Binder mutations against a DUF3144 domain-containing protein

A tyrosine on one helix of the target, a DUF3144 domain-containing protein from Gammaproteobacteria, meets side chains from two helices of a 79-residue minibinder. Other aromatic rings lie nearby, with acidic residues to either side. All structures here, and all changes in binding, come from computation rather than experiment.

Target sequence: MNTPADAKPPQFSEEFLIRVNDMIESANRIERRLDTAHAQMVMLHAFSRYSAHHYRTTAKNDDIEGREAFAAYIARGVEELIVGHIAHLAGPPQASAAADKGASAE

Starting binder sequence: SERERELERIYRGAVRVAYIVVEFGILEGNPDRAEDSLADWLRSRLRRAGFDERTIRRQVRRLRRRMRRLARRILRERQ

This is the structural model for those sequences.
């Protein structure tokens, strides 16, 4: 136990987390075949297309205001999730390993 | 009037996405943050269109009431 009180309530079900991992495994297969940038771009396009589908099936009488509101909400959510996931991955001390990767990447 | 029609059009833009936003907030376990995010968009959009703060507050309050009603309905349906 790394904290005195691990009181954060679960936000997502076990089923939800399994489905997220399934999608990550799909991205991992693309990464092995191509590279990380291609896997991310594939996921970005898939997510964006599905987001548009969700909006279209839910937001009756589409107009420019609804598109702007939806896109802004999604973009903010993605930003917050990326920041949070990066912080989680960096949580354990990863001194030399992180520095090595940063130096080689550019 | 043209102004009133513009106000309603912008408000209805937020309403079009309110269900999705509320649903995501519930799924993430943070419905207040989801409500604030869409409310912030509406406030910013109306301010950009030149509406006065009293009008903006009224529309934002209107939106928040609607989102809270949607949230209660969704939670009831999932229980």

The tyrosine is the target's Tyr73, and the binder's Val21, Phe24 and Ser37 rest against it. Val17 and Ile20, on binder helix 1, lie against the target's Phe70, while arginines on binder helix 2 pair with the target's Glu65, Glu68 and Glu80. Each trial mutates the current lead, meaning the best binder so far, and its mutations are carried forward only if they improve on that lead.

Trial 1 makes E23Q, and the predicted effect is neutral. On binder helix 1, glutamate and glutamine alike only graze the target's His54, so the charge seems to matter little. The neighbouring binder residue, Phe24, loses its packing against that histidine at no evident cost. The starting design remains the current lead.

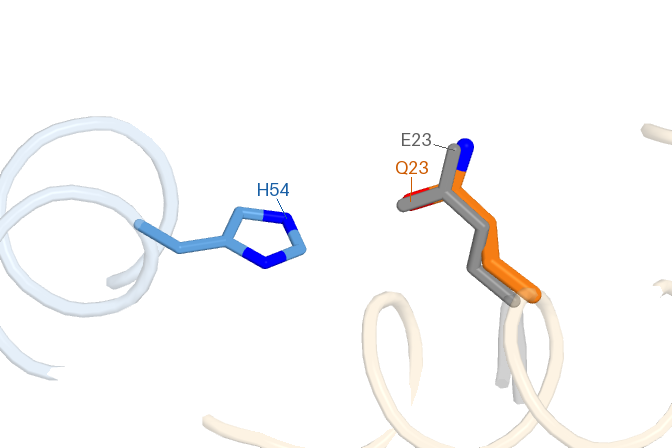
E23Q beside the target's His54, with the old side chain gray, the new one orange and target residues blue. In every panel, a dashed line is a polar contact in that particular model; the discussion ignores those that don't recur across predictions.

Trial 2 combines R9K, E23Y and R33A, and it underperforms in silico. Binder positions 9 and 23 had only marginal contacts to lose, but alanine at 33 removes helix 2's salt bridge to the target's Glu80. That lost pairing of opposite charges is a plausible cause, although the mutations cannot be judged separately.

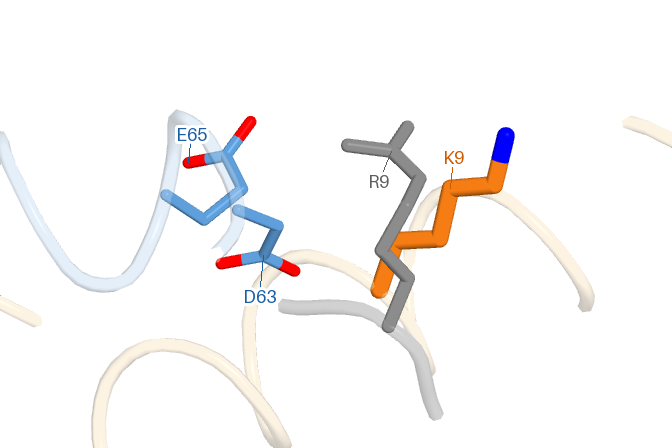
R9K near the target's Asp63 and Glu65.

In trial 3, V21W, R33D and S37E are predicted to destabilize the complex greatly. The variant cannot be placed reliably on the target, so only the old contacts offer clues. Larger side chains replace the binder's Val21 and Ser37 against the target's Tyr73, and an acid replaces the arginine paired with the target's Glu80. Crowding and repulsion could both contribute.

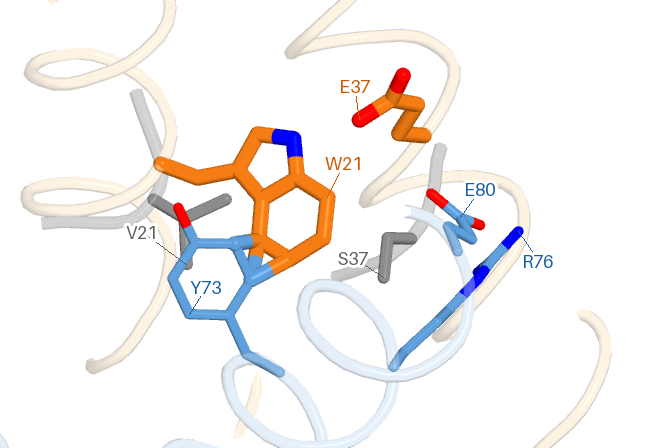
S37E and V21W with the target's Tyr73, Arg76 and Glu80.

Trial 4 tests R45N alone, with a negative predicted effect. Arg45, on binder helix 2, bridged to the target's Glu65 and Glu68, whereas the short, neutral asparagine finds no lasting partner. The bridge from the binder's Arg48 to Glu68 also disappears. This acidic patch appears to favor a long, positively charged side chain.

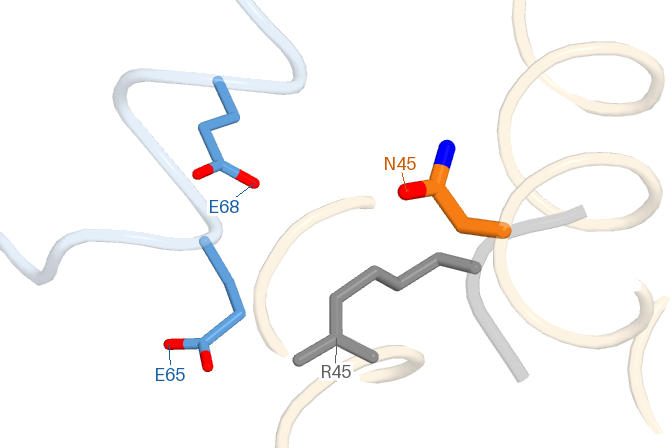
R45N with the target's Glu65 and Glu68.

Trial 5 brings together G13E, F24M and A34W, and it underperforms in silico by a wide margin. No dependable binding arrangement emerges. The binder's Phe24 had packed against the target's His54 and Tyr73, while its small Gly13 and Ala34 skimmed the surface. Glutamate at 13 might be repelled by the target's Asp63 and Glu65, and tryptophan at 34 might crowd Tyr73, but this trial isolates neither effect.

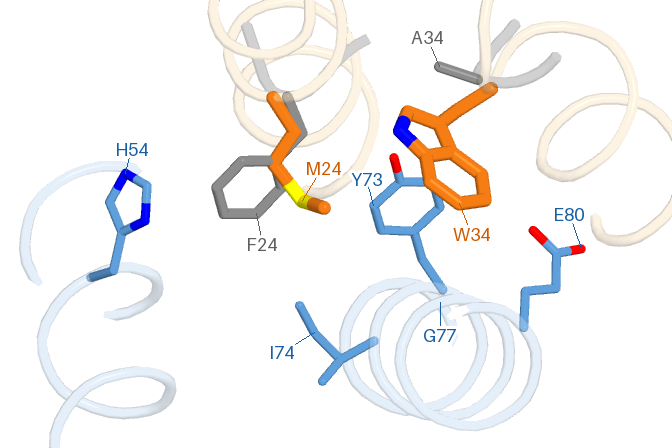
F24M and A34W, overlaid on the earlier design's pose, with the target's His54, Tyr73, Ile74, Gly77 and Glu80.

For trial 6, with V21R, E28Y and R48Y, the predicted effect is strongly negative. The binder's placement becomes uncertain. Its Val21 had touched the target's Tyr73, its Glu28 the target's Gln11 and Phe12, and its Arg48 the target's Glu68. Putting a charge into a nonpolar contact while giving up a salt bridge may explain the result.

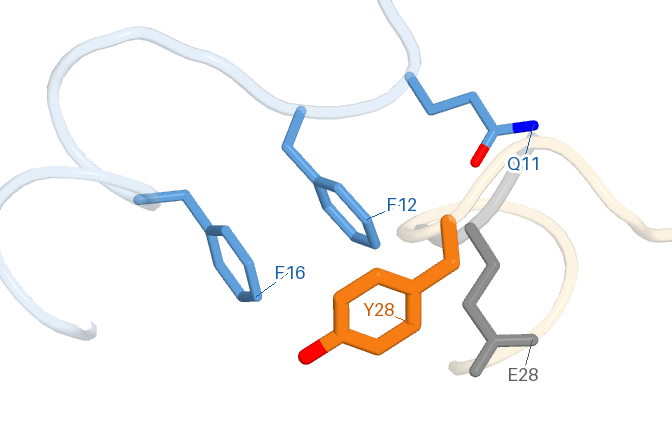
E28Y, overlaid on the earlier design's pose, with the target's Gln11, Phe12 and Phe16.

Trial 7 introduces I10N, L27I and E28Y, which together underperform in silico. They alter both ends of helix 1's contact surface, where the binder's Ile10 lay against the target's Glu65, and its Leu27 and Glu28 sat by the target loop carrying Phe12. With no trustworthy model of the new complex, the cause stays open.

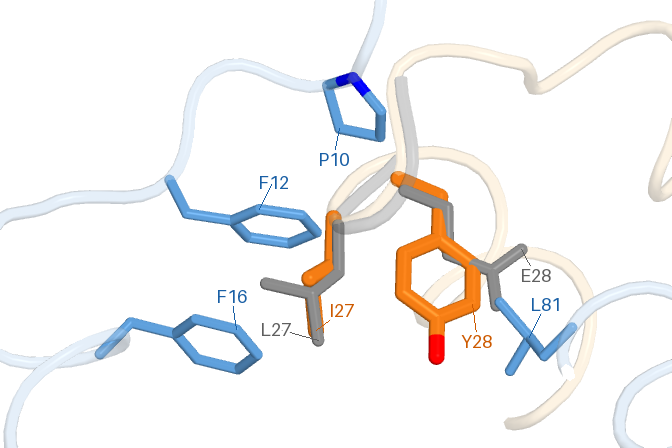
E28Y and L27I with the target's Pro10, Phe12, Phe16 and Leu81.

Trial 8, comprising F24L, L27F and R45P, is predicted to destabilize the complex severely. The new contacts cannot be assigned. Proline removes the salt bridges of the binder's Arg45 and, lacking a backbone amide hydrogen, may distort helix 2. The helix 1 mutations, near the target's Tyr73 and Phe12, could also play a part.

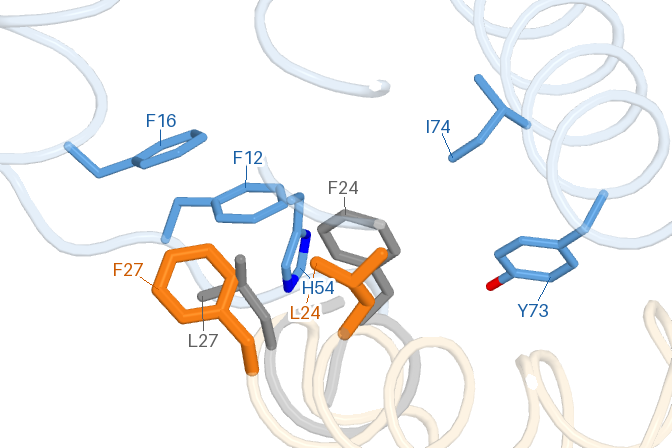
F24L and L27F with the target's Phe12, Phe16, His54, Tyr73 and Ile74.

Trial 9 makes F24M by itself, and it outperforms the current lead in silico. Methionine keeps helix 1's contacts with the target's His54 and Tyr73 and also reaches Ile74, while the binder's Trp41 gains contact with the target's Ala72. A flexible nonpolar chain probably fits this surface better than a rigid ring. The loss in trial 5 therefore seems to stem from the other mutations or from the combination. F24M is carried forward.

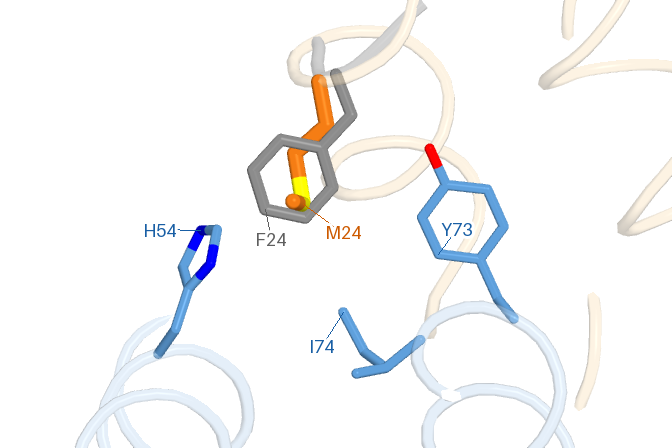
F24M with the target's His54, Tyr73 and Ile74.

Trial 10 adds I20M, L27D and R33G, and the predicted effect is negative. The binder's Met20 gains contact with the target's Tyr55, and its Asp27 stays peripheral. However, Gly33 gives up the bridge to the target's Glu80, and the binder's Glu28 comes away from the target's Phe12. As in trial 2, losing Arg33 is a reasonable suspect, and glycine may also loosen the helix.

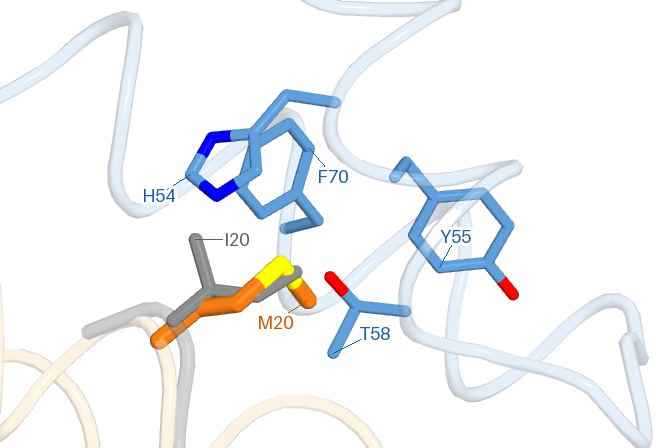
I20M with the target's His54, Tyr55, Thr58 and Phe70.

With V21Y, L27F and D36A, trial 11 underperforms heavily in silico. The model settles on no reliable placement. The binder's Leu27 and Asp36 were at the fringe of the interface, whereas its Val21 sat directly against the target's Tyr73. Tryptophan, arginine and tyrosine at 21 have all accompanied large losses, suggesting limited room, though none was tested alone.

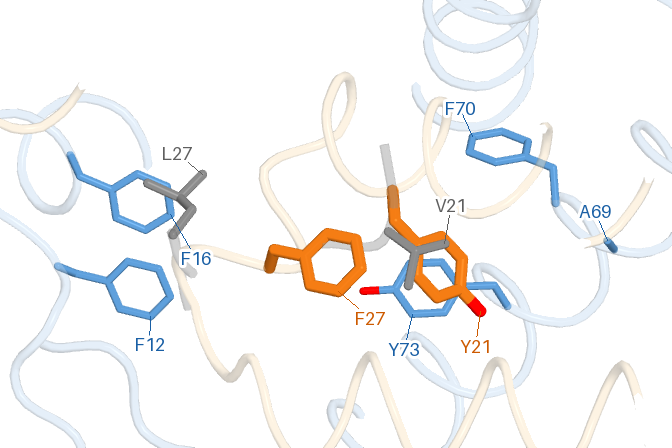
V21Y and L27F, overlaid on the earlier design's pose, with the target's Phe12, Phe16, Ala69, Phe70 and Tyr73.

Trial 12 makes I10S, M24R and R48D, and the complex is predicted to be much less stable. Binder position 10 stays marginal. Arginine at 24 keeps the target's Tyr73 but loses His54 and Ile74, and aspartate at 48 loses the bridge to the target's Glu68. These losses apparently outweigh gains elsewhere, including a bridge from the binder's Arg9 to the target's Glu65.

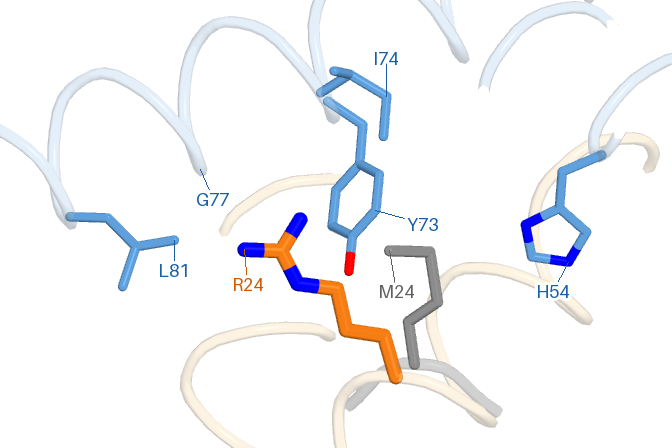
M24R with the target's His54, Tyr73, Ile74, Gly77 and Leu81.

In trial 13, E28L is predicted to destabilize the complex. Leucine at this end of binder helix 1 touches the target's Phe12, just as glutamate did. Elsewhere, the binder's Ser37 loses contact with the target's Tyr73, and its Arg33 adds packing against the target's Glu80. These shifts do not clearly explain the result.

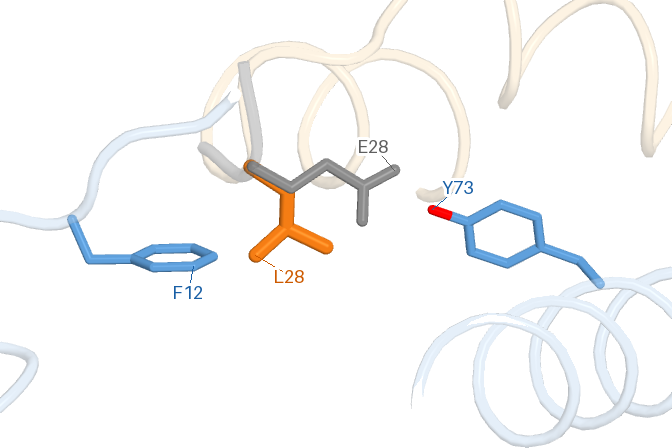
E28L with the target's Phe12 and Tyr73.

Trial 14 tests R45H, and the predicted effect is large and negative. In the current lead, Arg45 bridges to the target's Glu65, but histidine makes no persistent contact. Packing against the target's Phe12 and Ala72 is lost too. Histidine is shorter than arginine and mostly uncharged at neutral pH, so, like asparagine in trial 4, it probably lacks the reach and charge this position needs.

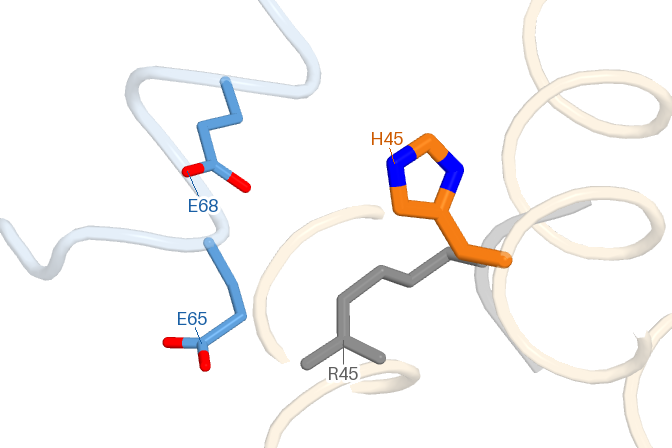
R45H with the target's Glu65 and Glu68.

Trial 15 combines G13A, L27V and D40E, and it greatly underperforms in silico. The binder's Ala13 now presses against the target's Glu65, while its Val27 remains peripheral. On helix 2, the salt bridge from Asp40 to the target's Arg76 becomes simple packing, and the binder's Trp41 leaves the target's Glu68. Even a methyl group at 13 may be too much where the helices approach closely, but the lost bridge is another candidate.

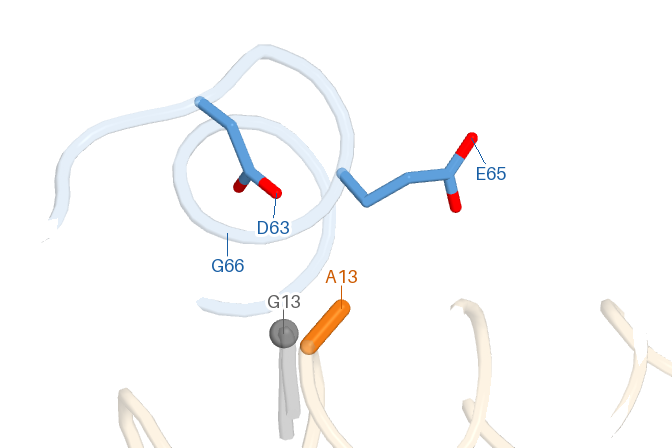
G13A with the target's Asp63, Glu65 and Gly66.

Trial 16 makes D36E, which leaves predicted binding essentially unchanged. Either acid on binder helix 2 only brushes the target's Arg76, so the extra length seems to offer nothing. The mutation is not kept.

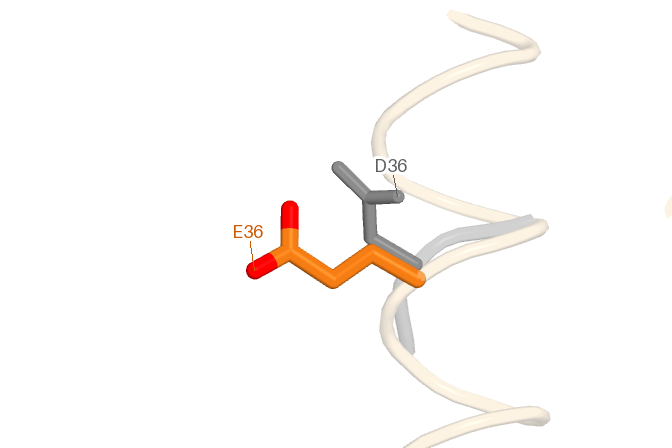
D36E, with no target residue near enough to be drawn.

In trial 17, R16N, I26V and R66H are predicted to stabilize the complex substantially. Arg16, on binder helix 1, had formed a salt bridge with the target's Asp63 and hydrogen bonds to the loop backbone at Lys60 and Asn61. Asn16 instead hydrogen-bonds to Asp63, packs against Lys60 and Asn61, and joins its own backbone to that of Lys60 by a hydrogen bond. Nearby, the binder's Tyr19 gains contact with the target's Thr58, and its Ile20 with the target's Tyr55 and Ala59.

The shorter side chain may let helix 1 settle closer to this loop. Binder positions 26 and 66 make no lasting target contact before or after, which makes R16N the likeliest contributor without establishing it. All three mutations enter the current lead.

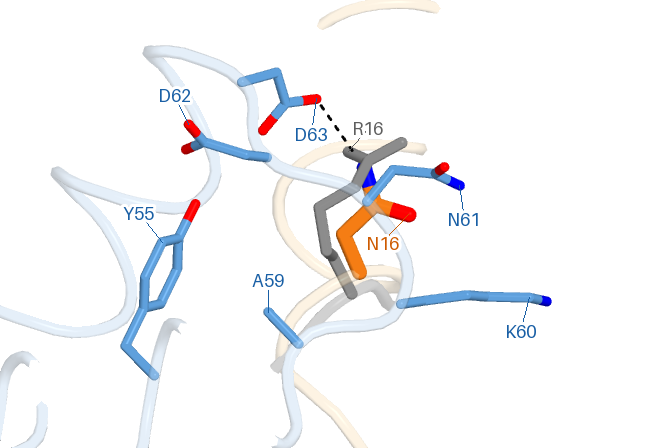
R16N with the target's Tyr55, Ala59, Lys60, Asn61, Asp62 and Asp63.

Trial 18 makes V17N and underperforms sharply in silico. Val17, on binder helix 1, nestled against the target's Tyr55, Gly66 and Phe70. Asparagine hydrogen-bonds to the Gly66 backbone but keeps only the Phe70 packing. The binder's Asn16 also loses the target's Lys60, and its Ile20 the target's Ala59. The new hydrogen bonding probably cannot repay the cost of burying a polar amide among aromatic rings.

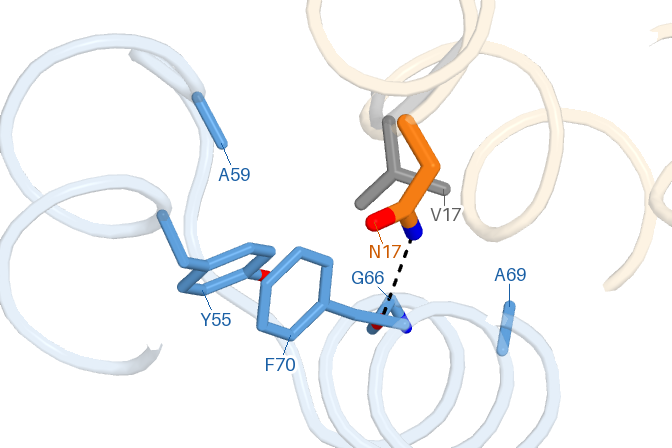
V17N with the target's Tyr55, Ala59, Gly66, Ala69 and Phe70.

Trial 19 introduces I20Q, E28R and R48K, with a strongly negative predicted effect. The binder's Gln20 hydrogen-bonds to the target's Thr58 but loses Tyr55 and Ala59. Its Arg28 gains a bridge to the target's Glu80, while its Lys48 fails to keep the one to Glu68, and its Asn16 loses much of its hold on the target loop. New polar contacts again seem a poor trade for nonpolar packing, though any of the mutations could contribute.

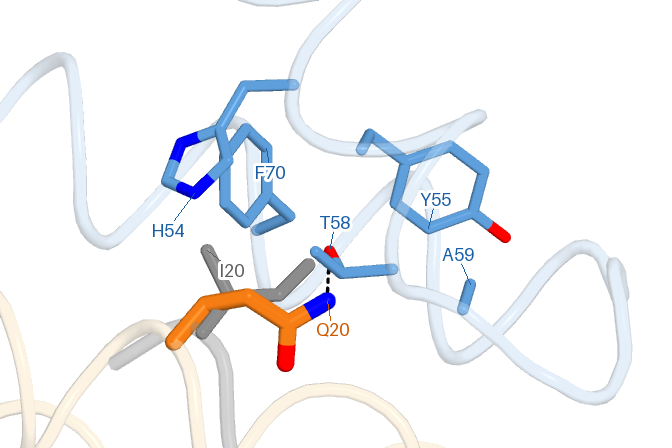
I20Q with the target's His54, Tyr55, Thr58, Ala59 and Phe70.

The best design overall comes from trial 17. It carries R16N, F24M, I26V and R66H, and it far outperforms the starting binder in silico, with a confidently modelled interface.

Final binder sequence: SERERELERIYRGAVNVAYIVVEMGVLEGNPDRAEDSLADWLRSRLRRAGFDERTIRRQVRRLRRHMRRLARRILRERQ

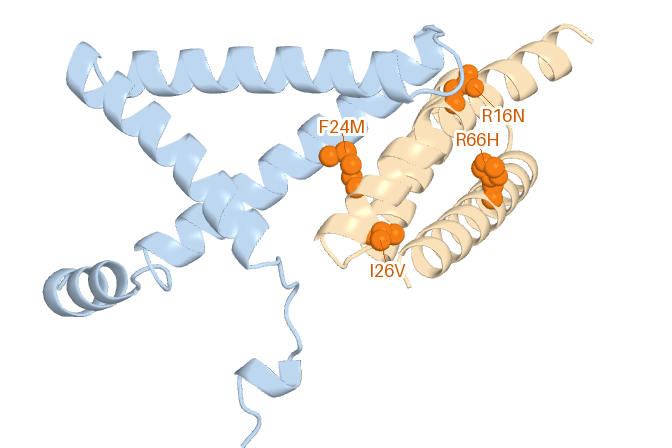
The final complex, with the target pale blue, the binder pale orange and side chains that differ from the start as orange spheres.

The predictions favor a nonpolar face on binder helix 1, with Val17, Ile20, Val21 and Met24 covering the target's His54, Tyr55, Phe70, Tyr73 and Ile74. Single mutations support valine over asparagine at 17 and flexible methionine over phenylalanine at 24. Combined mutations suggest, less firmly, keeping glycine at 13, isoleucine at 20 and a compact residue at 21, and placing a short hydrogen-bonding asparagine at 16 against the target's loop from Lys60 to Asp63. At binder position 28, beside the target's Phe12, glutamate fares better than leucine.

On binder helix 2, the predictions favor complementary charges around the packing of Ser37 and Trp41. The binder's Arg33, Arg45 and Arg48 meet the target's Glu80, Glu65 and Glu68 respectively, and its Asp40 meets the target's Arg76, with the most direct evidence supporting Arg45. The computed results argue against replacing those arginines, adding bulk at 13 or 21, or putting polar or charged side chains into the nonpolar face, even where they would make a new hydrogen bond.